An arginine reaches out from a loop of the target, a Zn-ribbon domain-containing OB-fold protein from Betaproteobacteria, near a pocket of aromatic rings and prolines and a largely hydrophobic sheet.

Target sequence: MLEQGEFADYTESFPTPRVTQDALPYWAAVKEGRLLFQRCPACRGAIFPPRSICPMCEAGATPAWEESKGAGSIYSFSVVHRPPSAVWRAHAPYTIGLVRLNEDWFLFTEIEGRPEDMAVDKRVQVAFPEREVALPVFRLVGEDAPR

The starting design is a helical minibinder of 94 residues: GFYEEMARNIYFRFGGFSADELVYHFRAAFAREIKQQLEKFESEDELLIAFLEMTIEMLEALLEYADDEEREEIEDAIEYYEELLEEAEERLNQ

Folding the sequences together gives this model.
Amino acid sequence: MLEQGEFADYTESFPTPRVTQDALPYWAAVKEGRLLFQRCPACRGAIFPPRSICPMCEAGATPAWEESKGAGSIYSFSVVHRPPSAVWRAHAPYTIGLVRLNEDWFLFTEIEGRPEDMAVDKRVQVAFPEREVALPVFRLVGEDAPR
Amino acid sequence: GFYEEMARNIYFRFGGFSADELVYHFRAAFAREIKQQLEKFESEDELLIAFLEMTIEMLEALLEYADDEEREEIEDAIEYYEELLEEAEERLNQ
Repeated sequence: MLEQGEFADYTESFPTPRVTQDALPYWAAVKEGRLLFQRCPACRGAIFPPRSICPMCEAGATPAWEESKGAGSIYSFSVVHRPPSAVWRAHAPYTIGLVRLNEDWFLFTEIEGRPEDMAVDKRVQVAFPEREVALPVFRLVGEDAPR
Repeated sequence: GFYEEMARNIYFRFGGFSADELVYHFRAAFAREIKQQLEKFESEDELLIAFLEMTIEMLEALLEYADDEEREEIEDAIEYYEELLEEAEERLNQ
């Protein structure tokens, strides 16, 4: 369906990410409800987005895939009411931001919840809602949802 | 640096969209730093200059990853923001 209605899909569909070769395992895991990141076996640093060579190692070690527990906190966010294009306006208002995962890496994506509940340092957990495009989002952890 | 890594993070999610969409969402990623900058600067032009410099730095970091079409659009955006930066710098030096 995306092929036939490129202009309609662009204006009506939630924007899809570019899938690179290095990121194929990440996106496959997202479809299974799993969140992956990379860990350097030499320096032990967390690496995201996925890439073939550790950006921090002098030796350029090959990152290993690791599954995140998906727990983190809001590092920064914005509640977007009037985004710059029709693609995003169809989904407004939405909360977008950086979440710092407990494994010390950052993921930029949607944060679900009421705008008035959003705050820096609030605890969040990854979720994988059933949507047109499989994307990880974060949800506020706390009194609003049973464990 | 941190901004370069965050630009990669945002591009990972939003690559393939216009420069305006990328810049808009970069601002969401840096909202914490933007708030800190607001507390630091005394004038609107100083704040604007800081935002423009950050925006240009982010766009320049993305050029390494952009395809030919994205590259052209990003380069056009950089030129636009550089012009605004020059105007703001001239006003500040008044």

However plausible they look, all structures and binding effects here are computed, not measured.

The first variant is F12D/F17Y/A29Y. Binder F12, on helix 1, fills the pocket formed by target A23, Y26, W27, F48, P49 and P50. Loop residue F17 rests on target P15, and A29, on helix 2, lies against target L98 and F108. Predicted affinity is far lower, and no reliable pose emerges. Burying a carboxylate in that pocket is probably costly, though either tyrosine may contribute.

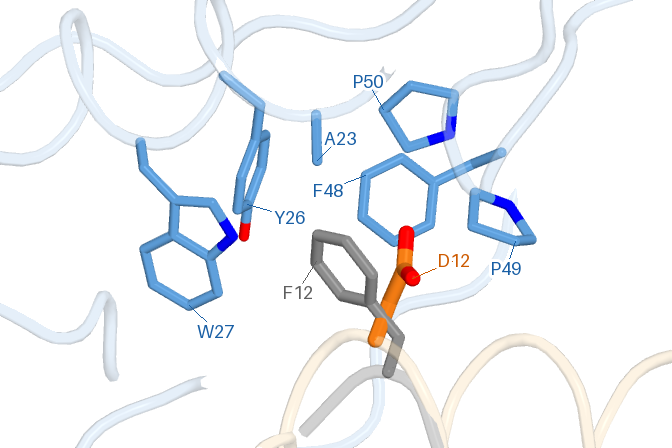
F12D beside target Y26, W27 and F48, with the old side chain gray, the new one orange and target residues blue. Dashes in these pictures mark polar contacts in a single prediction; the text counts only contacts that most of the models share.

R8K/A28L/R32K is also made on the starting design. Binder R8 touches target P49, near the like charge of target R51. On helix 2, A28 makes a backbone hydrogen bond to target S76, and R32 leans on target Y75. This variant ranks far higher and becomes the incumbent. L28 spreads over target S78, V80 and I96, its backbone now bonding to S78, while K8 behaves as before and K32 only grazes the surface. Binder F30 and Y65 also gain contacts with target L98 and R51, respectively. Better coverage of the sheet is the likely benefit, although the leucine is not tested alone.

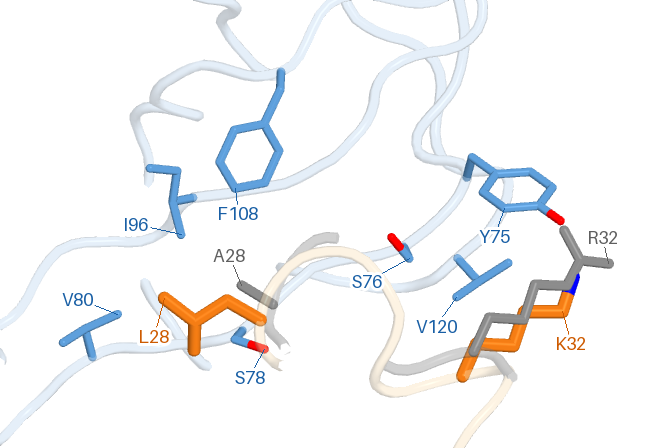
A28L and R32K with target Y75, S78, V80 and I96.

F12L/F17Y/A31H changes the binder's pocket ring, its contact with target P15, and an alanine that skims target F77 and S78. It is computed to be strongly unfavorable, with no dependable pose. Leucine is hydrophobic but may lack the flat face this pocket suits.

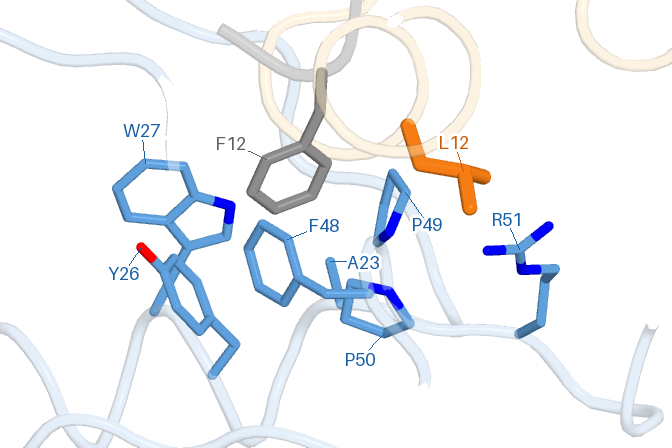
F12L, overlaid on the earlier design's pose, among target Y26, W27 and F48.

In R13Y/F14G/K32R, the arginine ending helix 1 touches target L135, the following phenylalanine covers target W88, I96 and F108, and the lysine is peripheral. Predicted affinity is higher, making this the new incumbent. The pose shifts, and Y13 lies against target P15, I96, F108 and T109, inheriting part of the role of F14. The binder backbone now hydrogen-bonds to target R18 through Y11 and G14, and to target T16 through G15, although binder D67 loses its salt bridge to R18. Plausibly, tyrosine keeps the sheet covered while glycine lets the two loops meet.

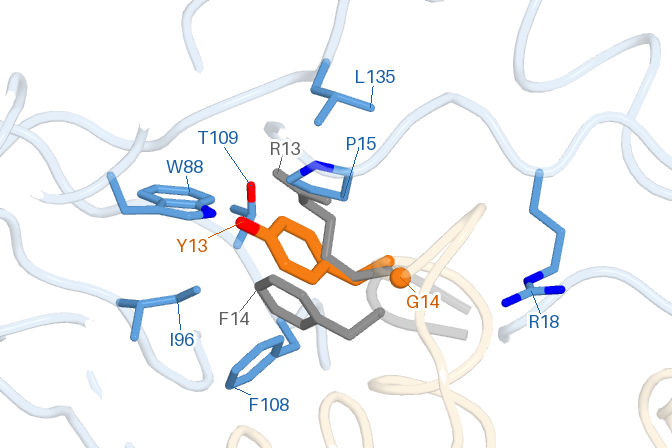
R13Y and F14G with target P15, R18, I96 and F108.

Next comes M6F/Y11W/E21R. Binder M6 sits on target L98 and F106, Y11 hydrogen-bonds to target R18, and E21 touches target T11. The variant ranks far lower and cannot be placed with confidence. Larger rings may crowd the helix 1 face, and tryptophan lacks the tyrosine hydroxyl.

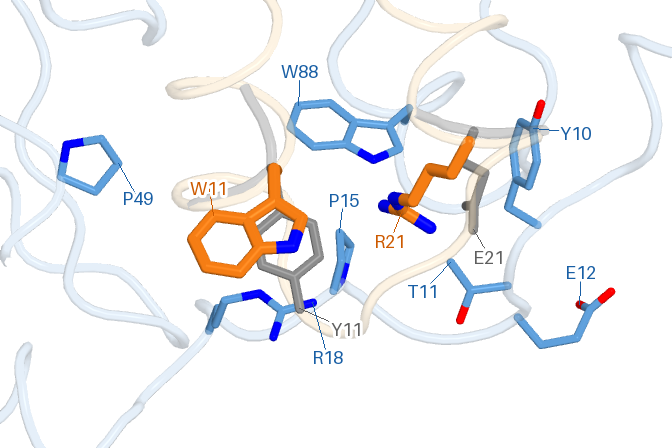
E21R and Y11W near target T11, P15 and R18.

K8E/F17Y/S18P alters the binder lysine near target R51, the ring on target P15, and a loop serine with no lasting contact. Predicted affinity is much lower, and the pose is uncertain. Glutamate ought to suit the nearby arginine, so suspicion falls on the loop, where proline restricts the backbone and tyrosine adds a hydroxyl.

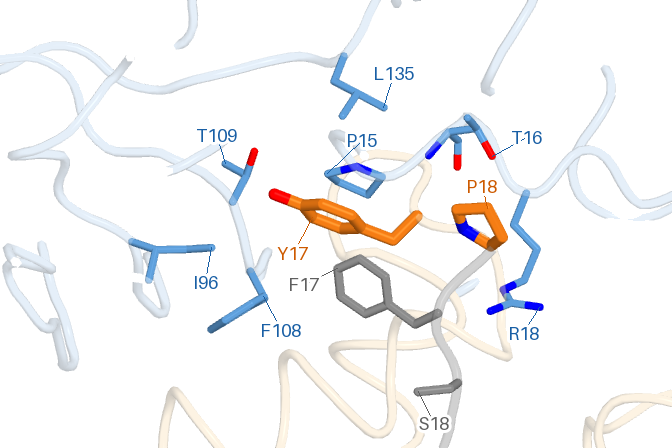
F17Y and S18P, overlaid on the earlier design's pose, near target P15, T16 and R18.

Y11L/Y13F/E44Q replaces the binder tyrosines on target R18 and on the sheet, plus a helix 3 glutamate outside the interface. The combination is computed to be very unfavorable. L11 still touches R18 but makes no hydrogen bonds to it, and F13 stays on the sheet in a shifted pose. Binder G14, G15 and L28 lose backbone bonds too, suggesting that packing cannot replace this polar network.

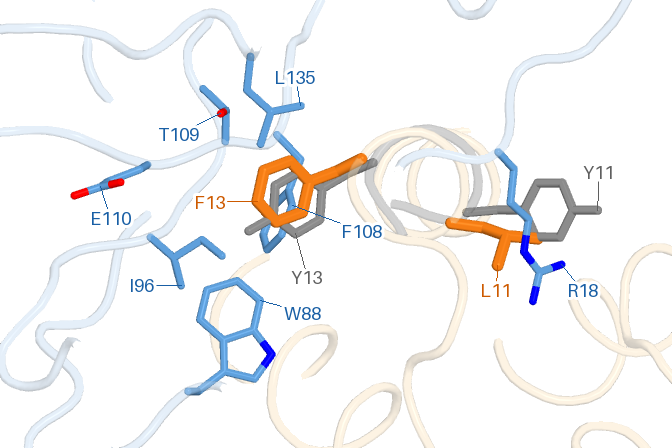
Y13F and Y11L with target R18, W88, I96 and F108.

In N9Q/F17Y/L28A, the helix 1 asparagine hydrogen-bonds to the backbone of target F106 and F108, while F17 covers target P15 and L28 the sheet. It ranks far below the incumbent, without a trustworthy pose. A longer amide and a smaller hydrophobic side chain could both hurt. F17Y recurs in poorly ranked variants, but never alone.

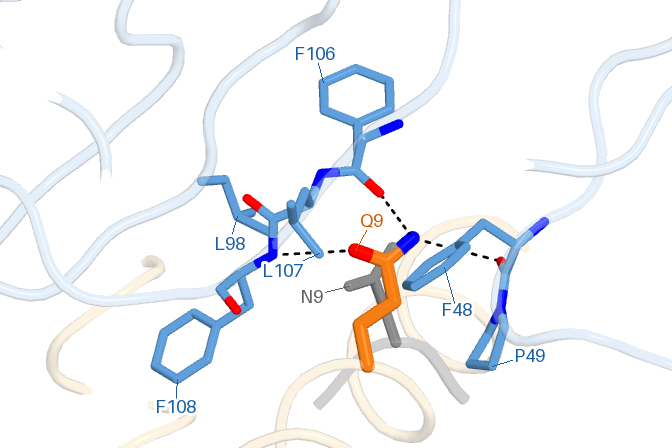
N9Q beside target F48, F106, L107 and F108.

N9Q/L38N/F51L combines the same amide extension with mutations at binder L38, which has no stable target contact, and F51, which touches target L2. Predicted affinity is lower. Q9 bonds to the backbone of target F48 and F106, giving up F108, and L51 lets go of L2. Asparagine's shorter reach seems to match the strand better, though the other mutations may matter.

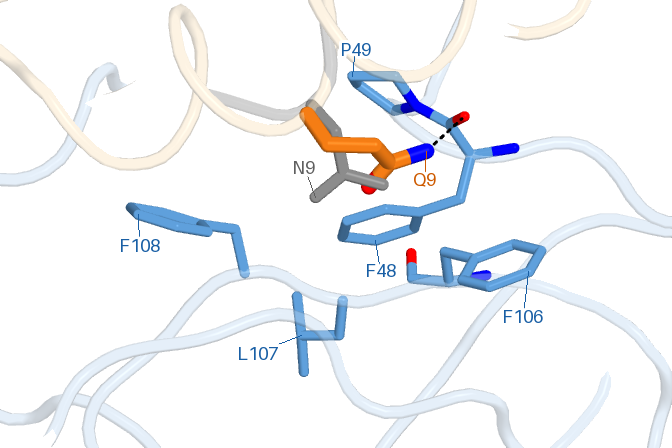
N9Q with target F48, P49, F106 and F108.

K8E/S18P/L28A revisits the binder lysine on target P49, the free loop serine, and the leucine on target S78, V80 and I96. The result ranks much lower. E8 does form a salt bridge with target R51, but binder E5 loses its own as the pose moves, and A28 reaches only S78. The charge reversal apparently just trades bridges while hydrophobic coverage shrinks.

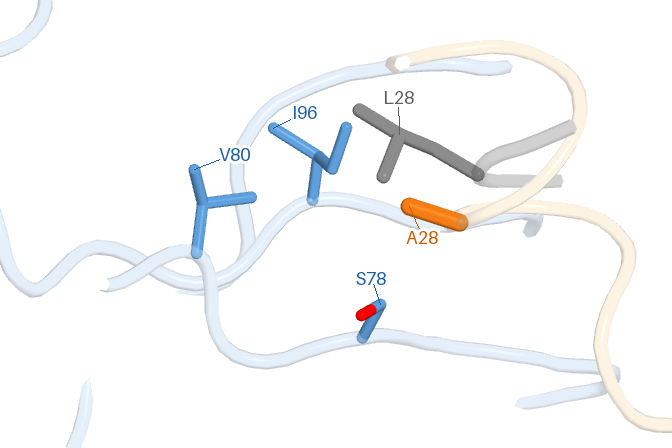
L28A against target S78, V80 and I96.

N9M/F30M/L38A changes the binder's strand-bonding asparagine, its ring on target L98, and a leucine outside the interface. It is computed to be highly unfavorable, and no convincing pose forms. Methionine cannot reproduce the amide's hydrogen bonds, which is probably part of the cost.

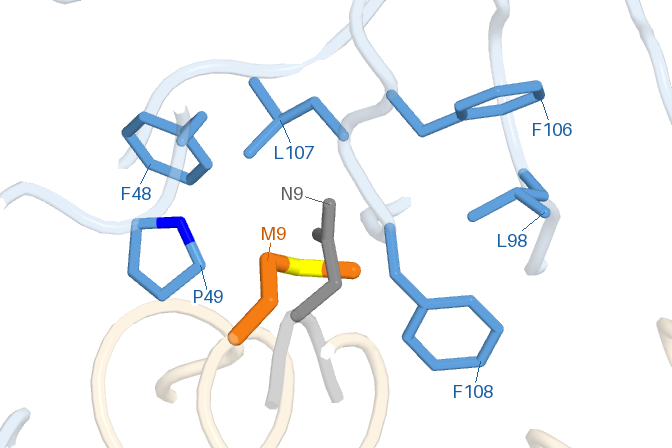
N9M near target F48, F106 and F108.

With F12I/L28Y/L48A, the binder's pocket ring and sheet-covering leucine change along with a noncontacting helix 3 leucine. Predicted affinity is far lower, with the placement unresolved. Branched isoleucine may fill the pocket poorly, and tyrosine may be too large at position 28.

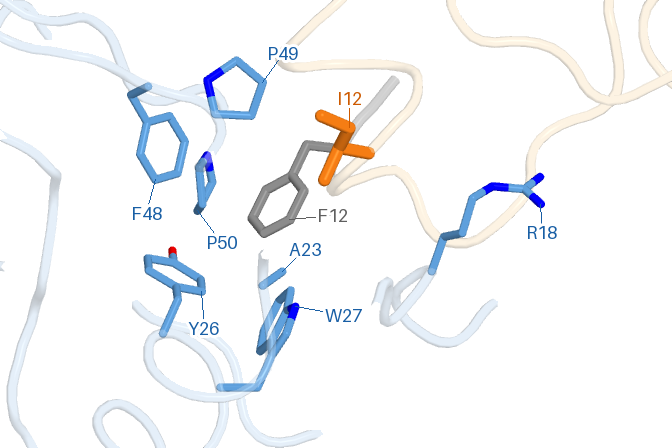
F12I among target A23, Y26, W27 and F48.

F12L/E44Y/L48K pairs a pocket mutation with two at helix 3 positions that make no steady target contact. It too ranks far lower and lacks a credible pose. Since only F12 touches the target, this points more directly to the ring, although effects on the binder's fold remain possible.

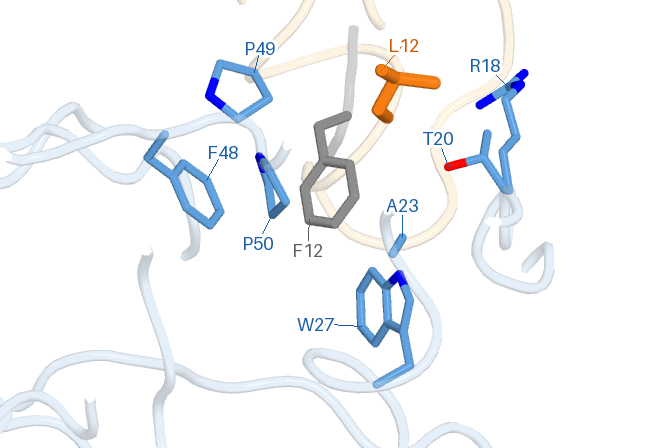
F12L with target W27, F48, P49 and P50.

E5K/M6Y/Y65R replaces binder E5 and Y65, which hold target R51 by a salt bridge and a hydrogen bond, and the methionine on target L98 and F106. Predicted affinity is much lower, and no clear pose results. Added positive charges probably repel R51, and tyrosine may fit less readily than flexible methionine.

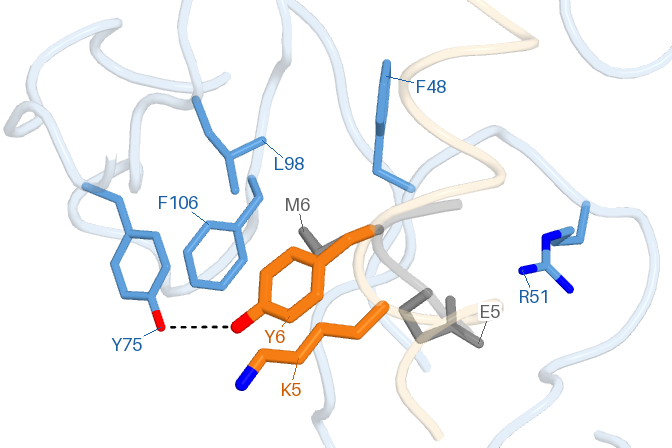
M6Y and E5K near target R51, L98 and F106.

F12V/Y24W/A29V alters the binder's pocket ring, a tyrosine on target F7 and P84, and the alanine against target L98 and F108. It is computed to be strongly unfavorable, leaving the pose undetermined. Valine likely underfills the pocket, while extra bulk may push helix 2 off the sheet.

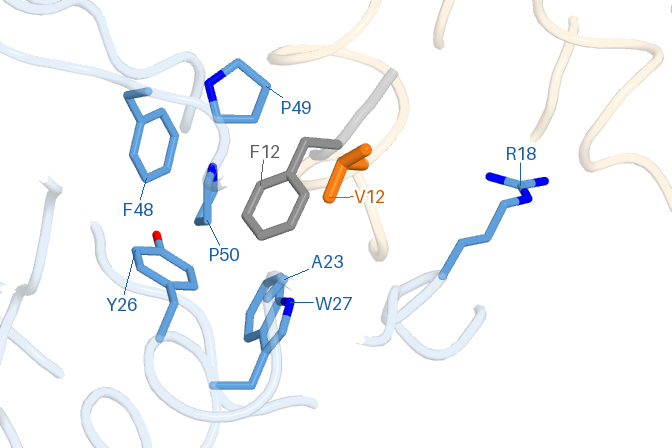
F12V among target Y26, W27, F48 and P50.

The best design therefore comes from the fourth variant, and it ranks far higher than the start. It carries R8K/R13Y/F14G/A28L, with position 32 back to arginine: GFYEEMAKNIYFYGGGFSADELVYHFRLAFAREIKQQLEKFESEDELLIAFLEMTIEMLEALLEYADDEEREEIEDAIEYYEELLEEAEERLNQ

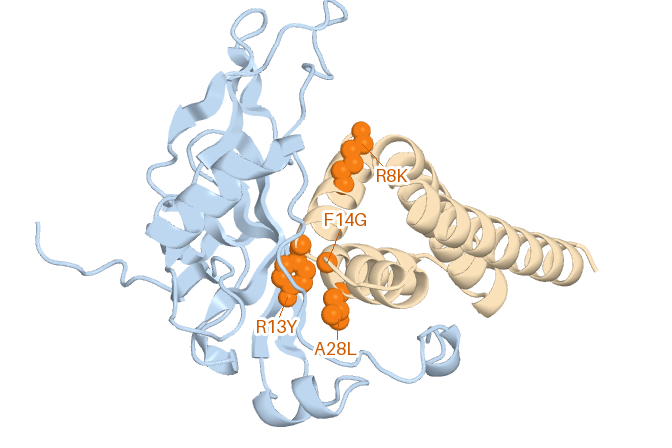
The final complex, with the target pale blue, the binder pale orange and side chains that differ from the start as orange spheres.

The predictions favor a binder with phenylalanine at 12 in the aromatic pocket, asparagine at 9 bonding to the target strand, and tyrosine at 13 and leucine at 28 covering the sheet around target I96. They also favor tyrosine at 11 and glycine at 14 for hydrogen bonds to target R18, and glutamate at 5 and tyrosine at 65 beside target R51. Because the mutations come in groups, each preference is an inference. On that footing, the predictions argue against nonaromatic residues at binder position 12, extra bulk at 6 and 29, tyrosine at 17, proline at 18, and added positive charge near target R51.